The target is the protein annotated "Sporulation and spore germination" from Sinosporangium, possibly a single domain of it.

Target sequence: MEGSSLVSVRRTALPVCTAALAMACGCGIQPTDVIDAGNPPWGPASGTRLYFVSGDRLATAGRPGDGLGPDRAVALLLRGPTRAERERGLTAALPAKLSVEVAIHGDTVTLTPGQALSRLAEGQLVCTAAEAHAARSGLPTSAVEVVVEAGPPTRCEEYLH

Starting binder: SLEEKMKKMKEKAKELIEEYYKEIGYEEGLGSPPKSYVIGDYVIVLVDVYKKDKPSKKPYSRYVYIFKIKDNKLINIGSFKLEDYFKQ

Co-folded model of the target and the binder:
Amino acid sequence: MEGSSLVSVRRTALPVCTAALAMACGCGIQPTDVIDAGNPPWGPASGTRLYFVSGDRLATAGRPGDGLGPDRAVALLLRGPTRAERERGLTAALPAKLSVEVAIHGDTVTLTPGQALSRLAEGQLVCTAAEAHAARSGLPTSAVEVVVEAGPPTRCEEYLH
Amino acid sequence: SLEEKMKKMKEKAKELIEEYYKEIGYEEGLGSPPKSYVIGDYVIVLVDVYKKDKPSKKPYSRYVYIFKIKDNKLINIGSFKLEDYFKQ
């Protein structure tokens, strides 16, 4: 459980969190491994998660903004990682200047990138769109089906292995 | 001097956050410059985000970014949306 009222943070950042609360009426976070590889360098826990690439796997970065939906989230994804995200090893497999049409039908998101994509690039789109739609809709991400072009329905979890 | 070092760290943290919001396309949504404060070995940056064309309304969201000062560098150790904290 995170964010308990007793500590307001998970570990030893209590003095900083207390001072931040007094000034901002908020609670800080103390990830002890923020300098280590594998953690996204920036982004709030409660915003929009975008799926980028680290090595040969998908990896996330957080961005501000709630309930953006899949069309806005995909637009942010297509802007690419920030400098800080790139310094932490995040890259994009998606082509530059890609335009993706996004259509929503209930729990299904249809993505039309207009060209063939690598598995990683497809995963970037599928997972970003599915999570954004799930968050806006109050669904778990696993409940969102995604169709890329005229392909068979897929789900984000199929790209995370 | 320590005082000069802390002033540099405050300004650097503010600049990092401004650059971040520019990179993600949200610079037009900042209602005012981010505000930064030094507390011990930490810098706290507060960001008020507005919807793009509503400058006279209350912020759409408020974010807190926390940096640790280490070896004259700022390391982002966490961030959160202030409104979510108060919904608990």

Every structure and outcome here was computed, and none rests on a binding measurement.

Y60R+S79I+K81A scored below the starting binder, and no reliable complex was modelled. Binder Y60 and S79 had hydrogen-bonded to the backbone of target D66 and G43, respectively, while binder K81 had formed a salt bridge with D66. Losing these hydroxyls and that charge pair plausibly loosened the strands' hold. The starting binder remained the best design so far, and each mutant was built on whichever design held that place.

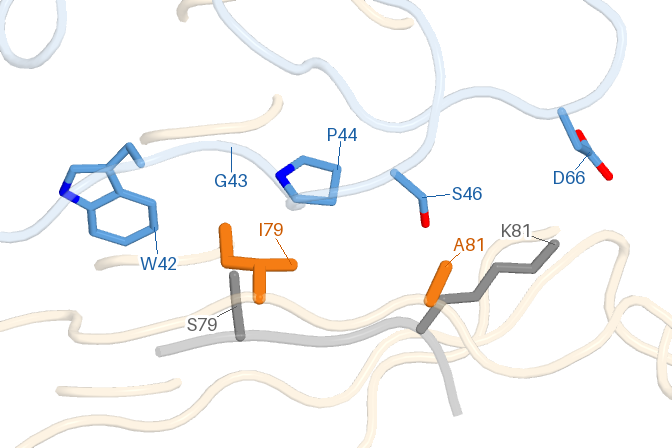
S79I and K81A near target G43 and D66, with old side chains in gray, new ones in orange and target residues in blue. The close-ups each come from a single predicted structure, whose polar contacts are dashed; only those that persist from model to model count as bonds in the text.

Y21F+K70E+G78T was predicted to be very damaging. Only Y21, on the binder's first helix, had a steady contact, against target P64. Phenylalanine keeps the ring, so that contact explains little, and a branched threonine in place of glycine may instead have strained the binder's fourth strand.

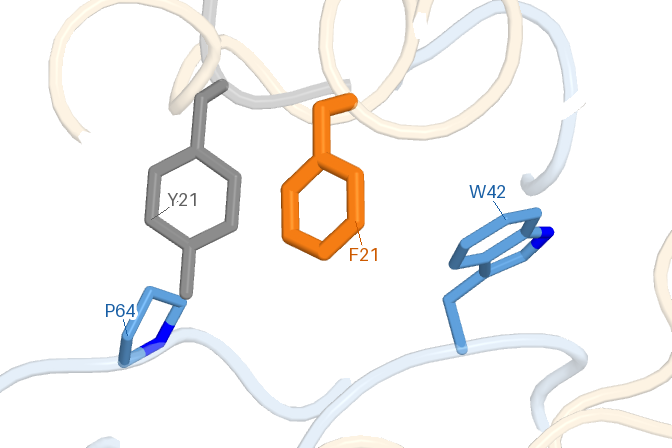
Y21F overlaid on the earlier pose, near target W42 and P64.

With E23K+G25A+Y26W, predicted affinity fell sharply. Binder E23 had lain against target T82 and hydrogen-bonded to R79 and R83, while binder Y26 had rested on target P64 and bonded to its backbone. Lysine brings positive charge toward arginines, and tryptophan may have been too bulky for the loop.

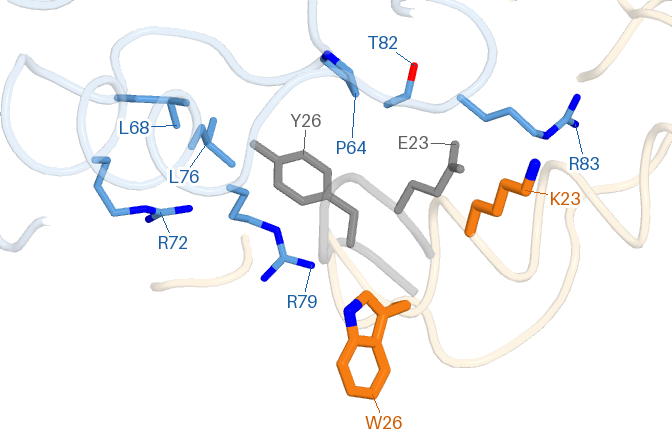
Y26W and E23K overlaid on the earlier pose, near target P64, R79 and R83.

Y20I+K70Y+I77L badly underperformed in silico. Binder Y20 had nestled among target W42, P64 and T82 and hydrogen-bonded to the backbone of G62. Isoleucine has neither the flat ring nor the hydroxyl, which makes it the main suspect, since the other positions had no lasting contacts.

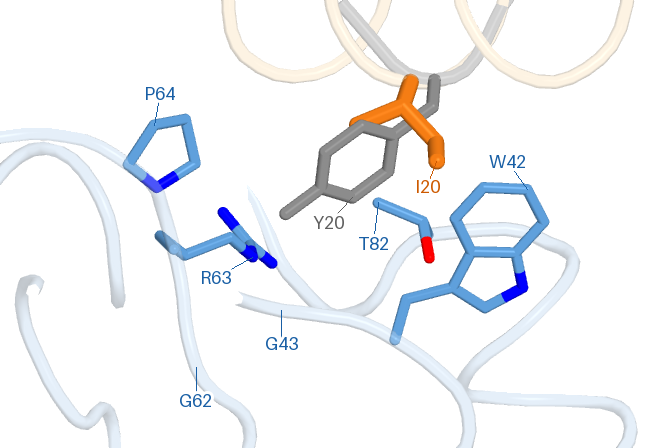
Y20I overlaid on the earlier pose, near target W42, G62, P64 and T82.

E23D+G25A+L46Y scored far below the starting binder. Aspartate kept the charge of binder E23 but may have been too short to reach the backbone of target R83. Binder G25, which grazed target R79, had again become alanine, so a stiffer loop is another possible cause.

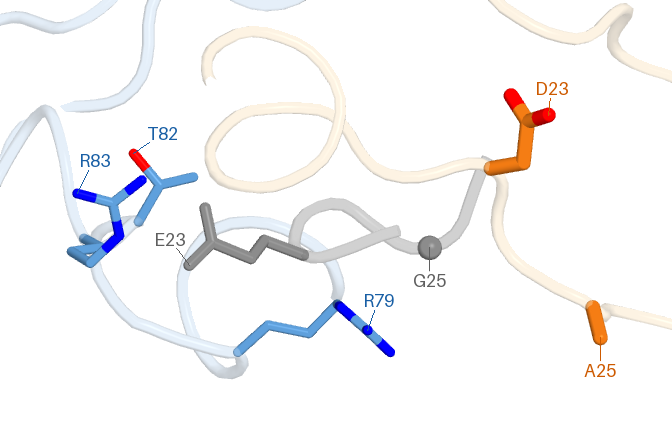
E23D and G25A overlaid on the earlier pose, near target R79, T82 and R83.

For Y20D+I75Y+F86I, the predicted damage was severe. Aspartate put a small, charged group where the binder's ring had met target W42 and P64, probably a poor match for those nonpolar surfaces. Binder I75 and F86 had not steadily touched the target.

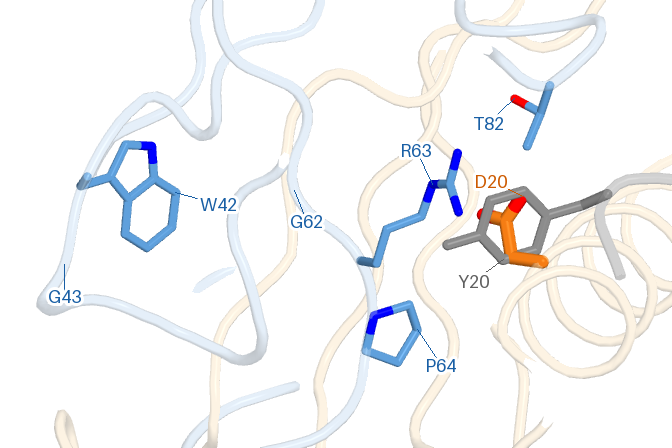
Y20D near target W42, G62, P64 and T82.

Predicted affinity dropped steeply for I66Y+F67G+D84N. Binder F67 had leaned on target W42, and binder D84 had hydrogen-bonded to target S46. Asparagine could still make such a bond, whereas glycine removes the ring and tends to destabilize a strand, so F67G seems the likelier problem.

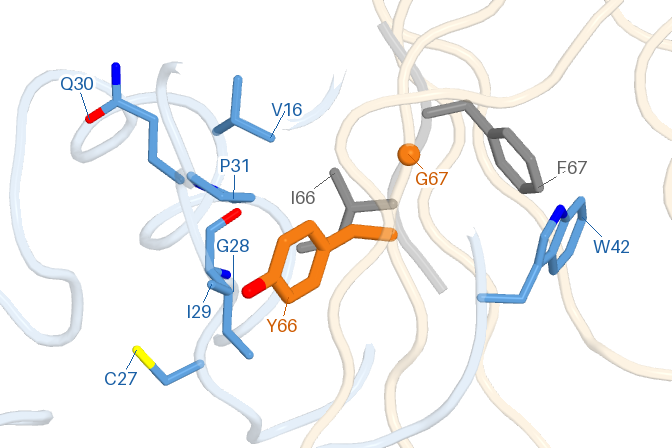
I66Y and F67G overlaid on the earlier pose, near target I29, P31 and W42.

L16K+L46D+I77E also came in far below the starting binder. Binder L16 had only brushed target W42, and the others made no steady contact, so the interface offers little explanation. Replacing three hydrophobic side chains with charges may have harmed the binder's fold.

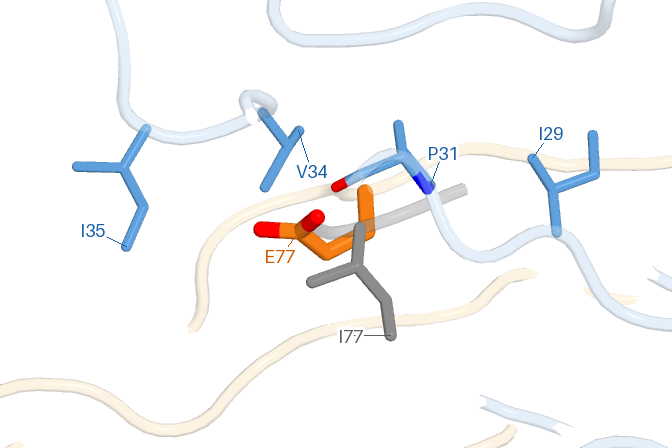
I77E overlaid on the earlier pose, near target I29, P31, V34 and I35.

Y20F+K22E+F80L underperformed by a wide margin in silico. Phenylalanine kept the ring of binder Y20 but not the hydroxyl that could bond to the backbone of target G62. That may have mattered, although binder K22 and F80, lightly touching target R79 and P44, changed too. Like all the preceding mutants, this one gave no trustworthy complex, leaving the explanations tentative.

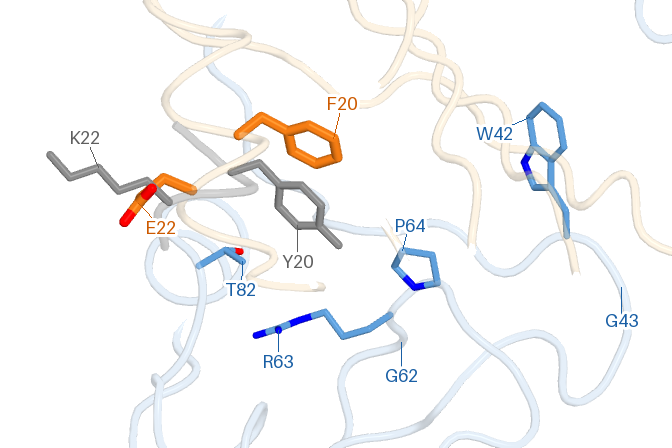
Y20F and K22E, shown with target W42, G62, P64 and T82.

Y26L+G29E+K81R scored above the starting binder and became the best design so far. Binder L26 gave up tyrosine's hydrogen bond to target P64 but made nonpolar contact with both P64 and L76. Binder E29 formed a salt bridge with target R72, where glycine had offered nothing. Binder R81 kept the salt bridge to target D66 and also lay against S46. Each looks helpful, but none was tried alone.

The binder also repositioned. Its I39 and Y42 met a hydrophobic stretch near the target's N-terminus (C17, L21 and A24), while its Y20 and Y60 lost their hydrogen bonds to the backbone of target G62 and D66.

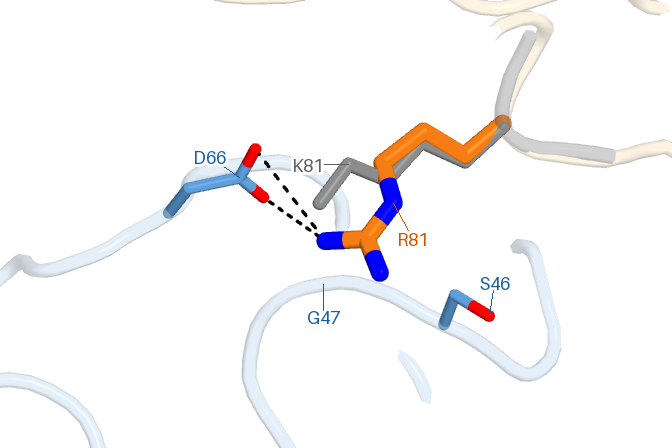
K81R near target S46, G47 and D66, with the old binder overlaid on the new pose.

L16Q+N72Y+N76H scored far below that new design and gave no dependable pose. Binder N76 had sat against target P41 and W42, L16 had just reached P41, and N72 had no steady partner. These contacts do not show which mutation was responsible.

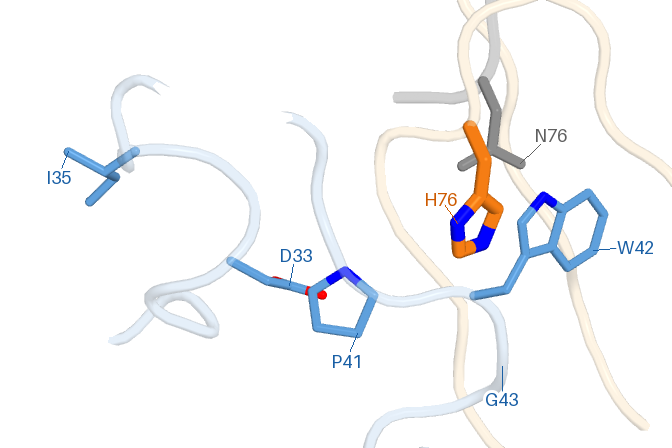
N76H near target I35, P41 and W42.

L16Q+K22Q+F67Y was predicted to be highly damaging, again without a credible complex. Binder K22 had hydrogen-bonded to target R79 through its own backbone, which glutamine could also do. Binder L16 was peripheral and F67 no longer had a steady contact, so the loss is hard to explain.

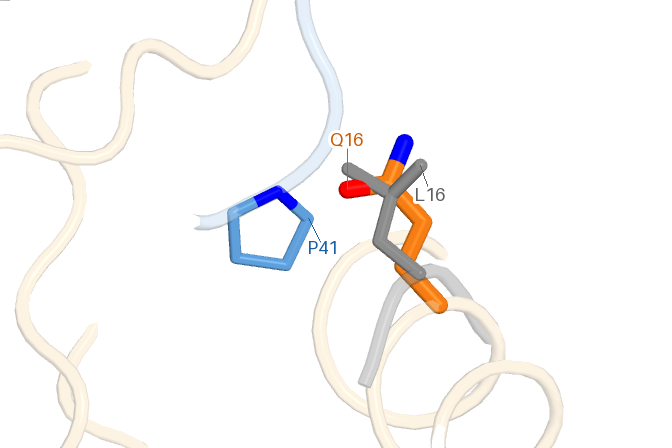
L16Q overlaid on the earlier pose, beside target P41.

G25T+E29A+V64I brought a large fall in predicted affinity, and the binding mode became uncertain. Both the backbone of binder G25 and the carboxylate of E29 had engaged target R72. Alanine cannot form the salt bridge, and threonine may have distorted the loop. Binder V64 had only skimmed target V16 and A20.

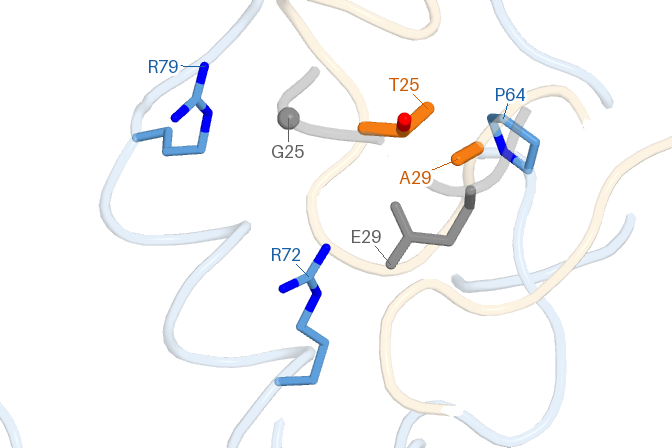
G25T and E29A overlaid on the earlier pose, near target P64, R72 and R79.

In silico, Y20Q+Y60E+F86N heavily underperformed the best design so far and found no convincing pose. It removed binder rings that had rested on target P41 and P64 (Y20), D66 (Y60) and P15 (F86). Besides the lost packing, E60 may have been repelled by target D66.

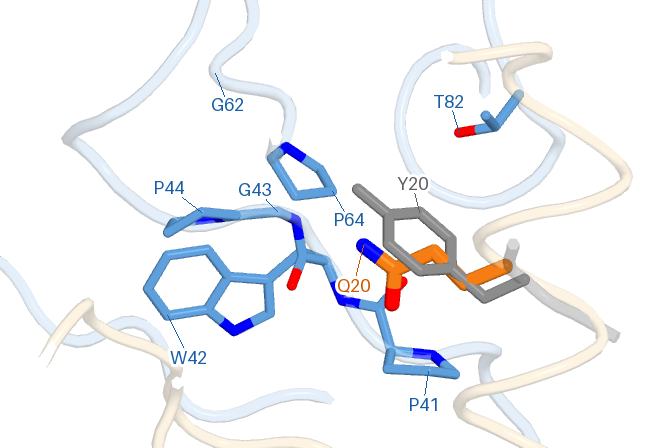
Y20Q overlaid on the earlier pose, near target P41, W42 and P64.

L16I+K35Y+Y63H scored much lower than the best design so far, with no reliable placement. Binder Y63 had contacted target P44 and P64 while hydrogen-bonding to D66 and the backbone of G65. The shorter histidine probably could not do both jobs, and the other positions had contributed little contact.

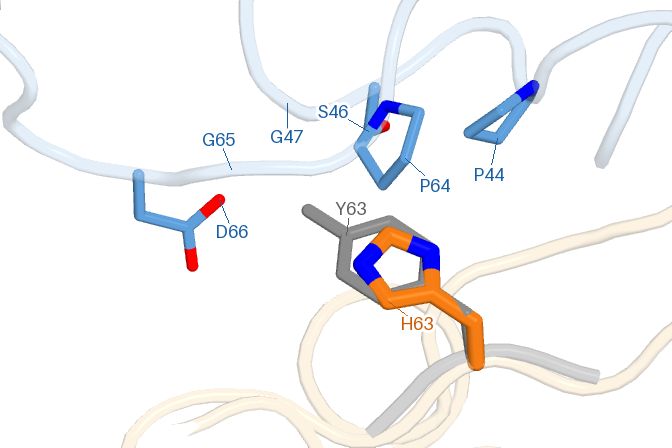
Y63H overlaid on the earlier pose, near target P44, P64, G65 and D66.

Predicted affinity fell with I77E+R81V+L82G. Binder V81 lost the salt bridge to target D66 and only grazed S46, while E77 and G82 lost their predecessors' contacts with target A24 and V16. The binder moved, pulling I39 and Y42 off the N-terminal stretch, though its Y60 regained the bond to the D66 backbone. As with K81A, removing the positive charge at position 81 accompanied a loss.

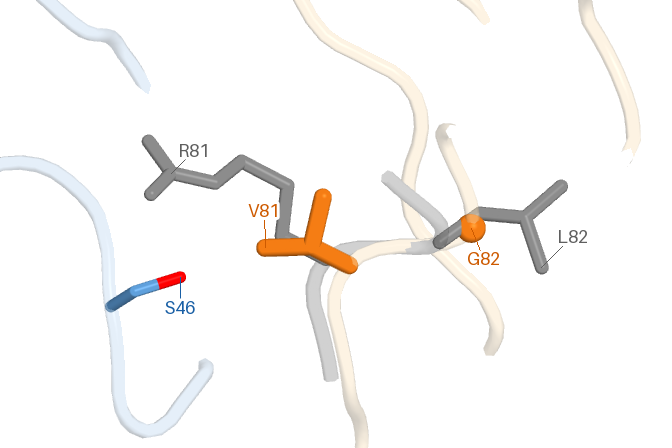
R81V and L82G, shown with target S46 and the old binder overlaid on the new pose.

L16Q+F67Y+N76H was predicted to be strongly advantageous and became the best design so far. Binder Q16 lay against target A37, where leucine had only brushed P41, and binder Y67 made light contact with P41. Binder H76 stayed against target P41 and W42 and added a hydrogen bond from its own backbone to N39. As the binder resettled, its I39 and Y42 left the N-terminal stretch, its M9 and K12 met target I35, and its N72 paired backbone to backbone with target D36.

This closer fit along the target's I35 to W42 loop plausibly explains the gain. All three mutations had already appeared in much poorer mutants, so either they needed one another or their earlier companions, N72Y and K22Q, were harmful.

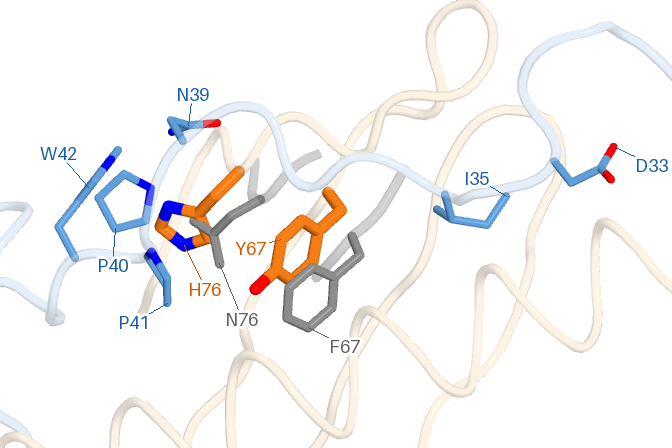
N76H and F67Y near target I35, N39, P41 and W42.

E23H+K52R+K73R scored far below the best design so far, and no complex was modelled with confidence. Histidine removed the carboxylate that had bonded to the backbone of target R83, making it a likely cause. Binder K52 had been at the fringe of target R72 and K73 against D36, and both kept their charge.

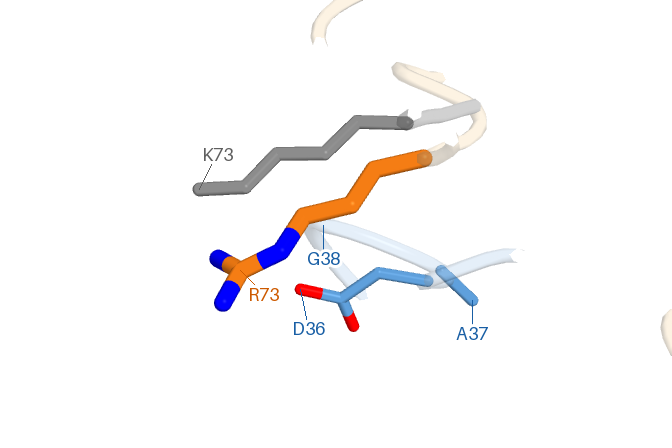
K73R overlaid on the earlier pose, near target D36, A37 and G38.

The best design overall carried Y26L+G29E+K81R and L16Q+F67Y+N76H. It scored far above the start, with a confidently predicted interface.

Final binder: SLEEKMKKMKEKAKEQIEEYYKEIGLEEELGSPPKSYVIGDYVIVLVDVYKKDKPSKKPYSRYVYIYKIKDNKLIHIGSFRLEDYFKQ

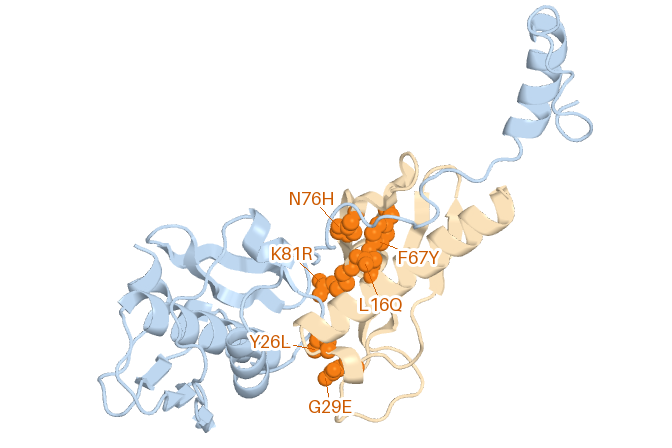
The final complex, with the target in pale blue, the binder in pale orange and side chains that differ from the start as orange spheres.

For this target, the predictions favor a binder that covers the prolines P41, P44 and P64 with rings and aliphatic side chains. Binder Y20 and Y63 supplied both packing and hydrogen bonds there, supported by I17, Y21, I24 and L26. Around that patch, they favor glutamate at binder position 29 for target R72, glutamate at 23 for T82 and R83, and a long positive side chain at 81 for D66. Binder S79 and D84 added hydrogen bonds to the target's W42 backbone and S46.

The models also favor following the target's I35 to W42 loop closely, with binder M9, K12 and L74 on I35, Q16 on A37, H76 against P41 and W42, and backbone hydrogen bonds from N72, L74 and H76. Contact with the N-terminal hydrophobic stretch appeared dispensable.

The changes to avoid are replacing binder Y20, E23, G25 or Y63, removing the positive charge at 81, and putting charges in place of hydrophobic strand residues. Every mutant that did so scored lower, even with conservative swaps, although each carried other mutations that may share the blame.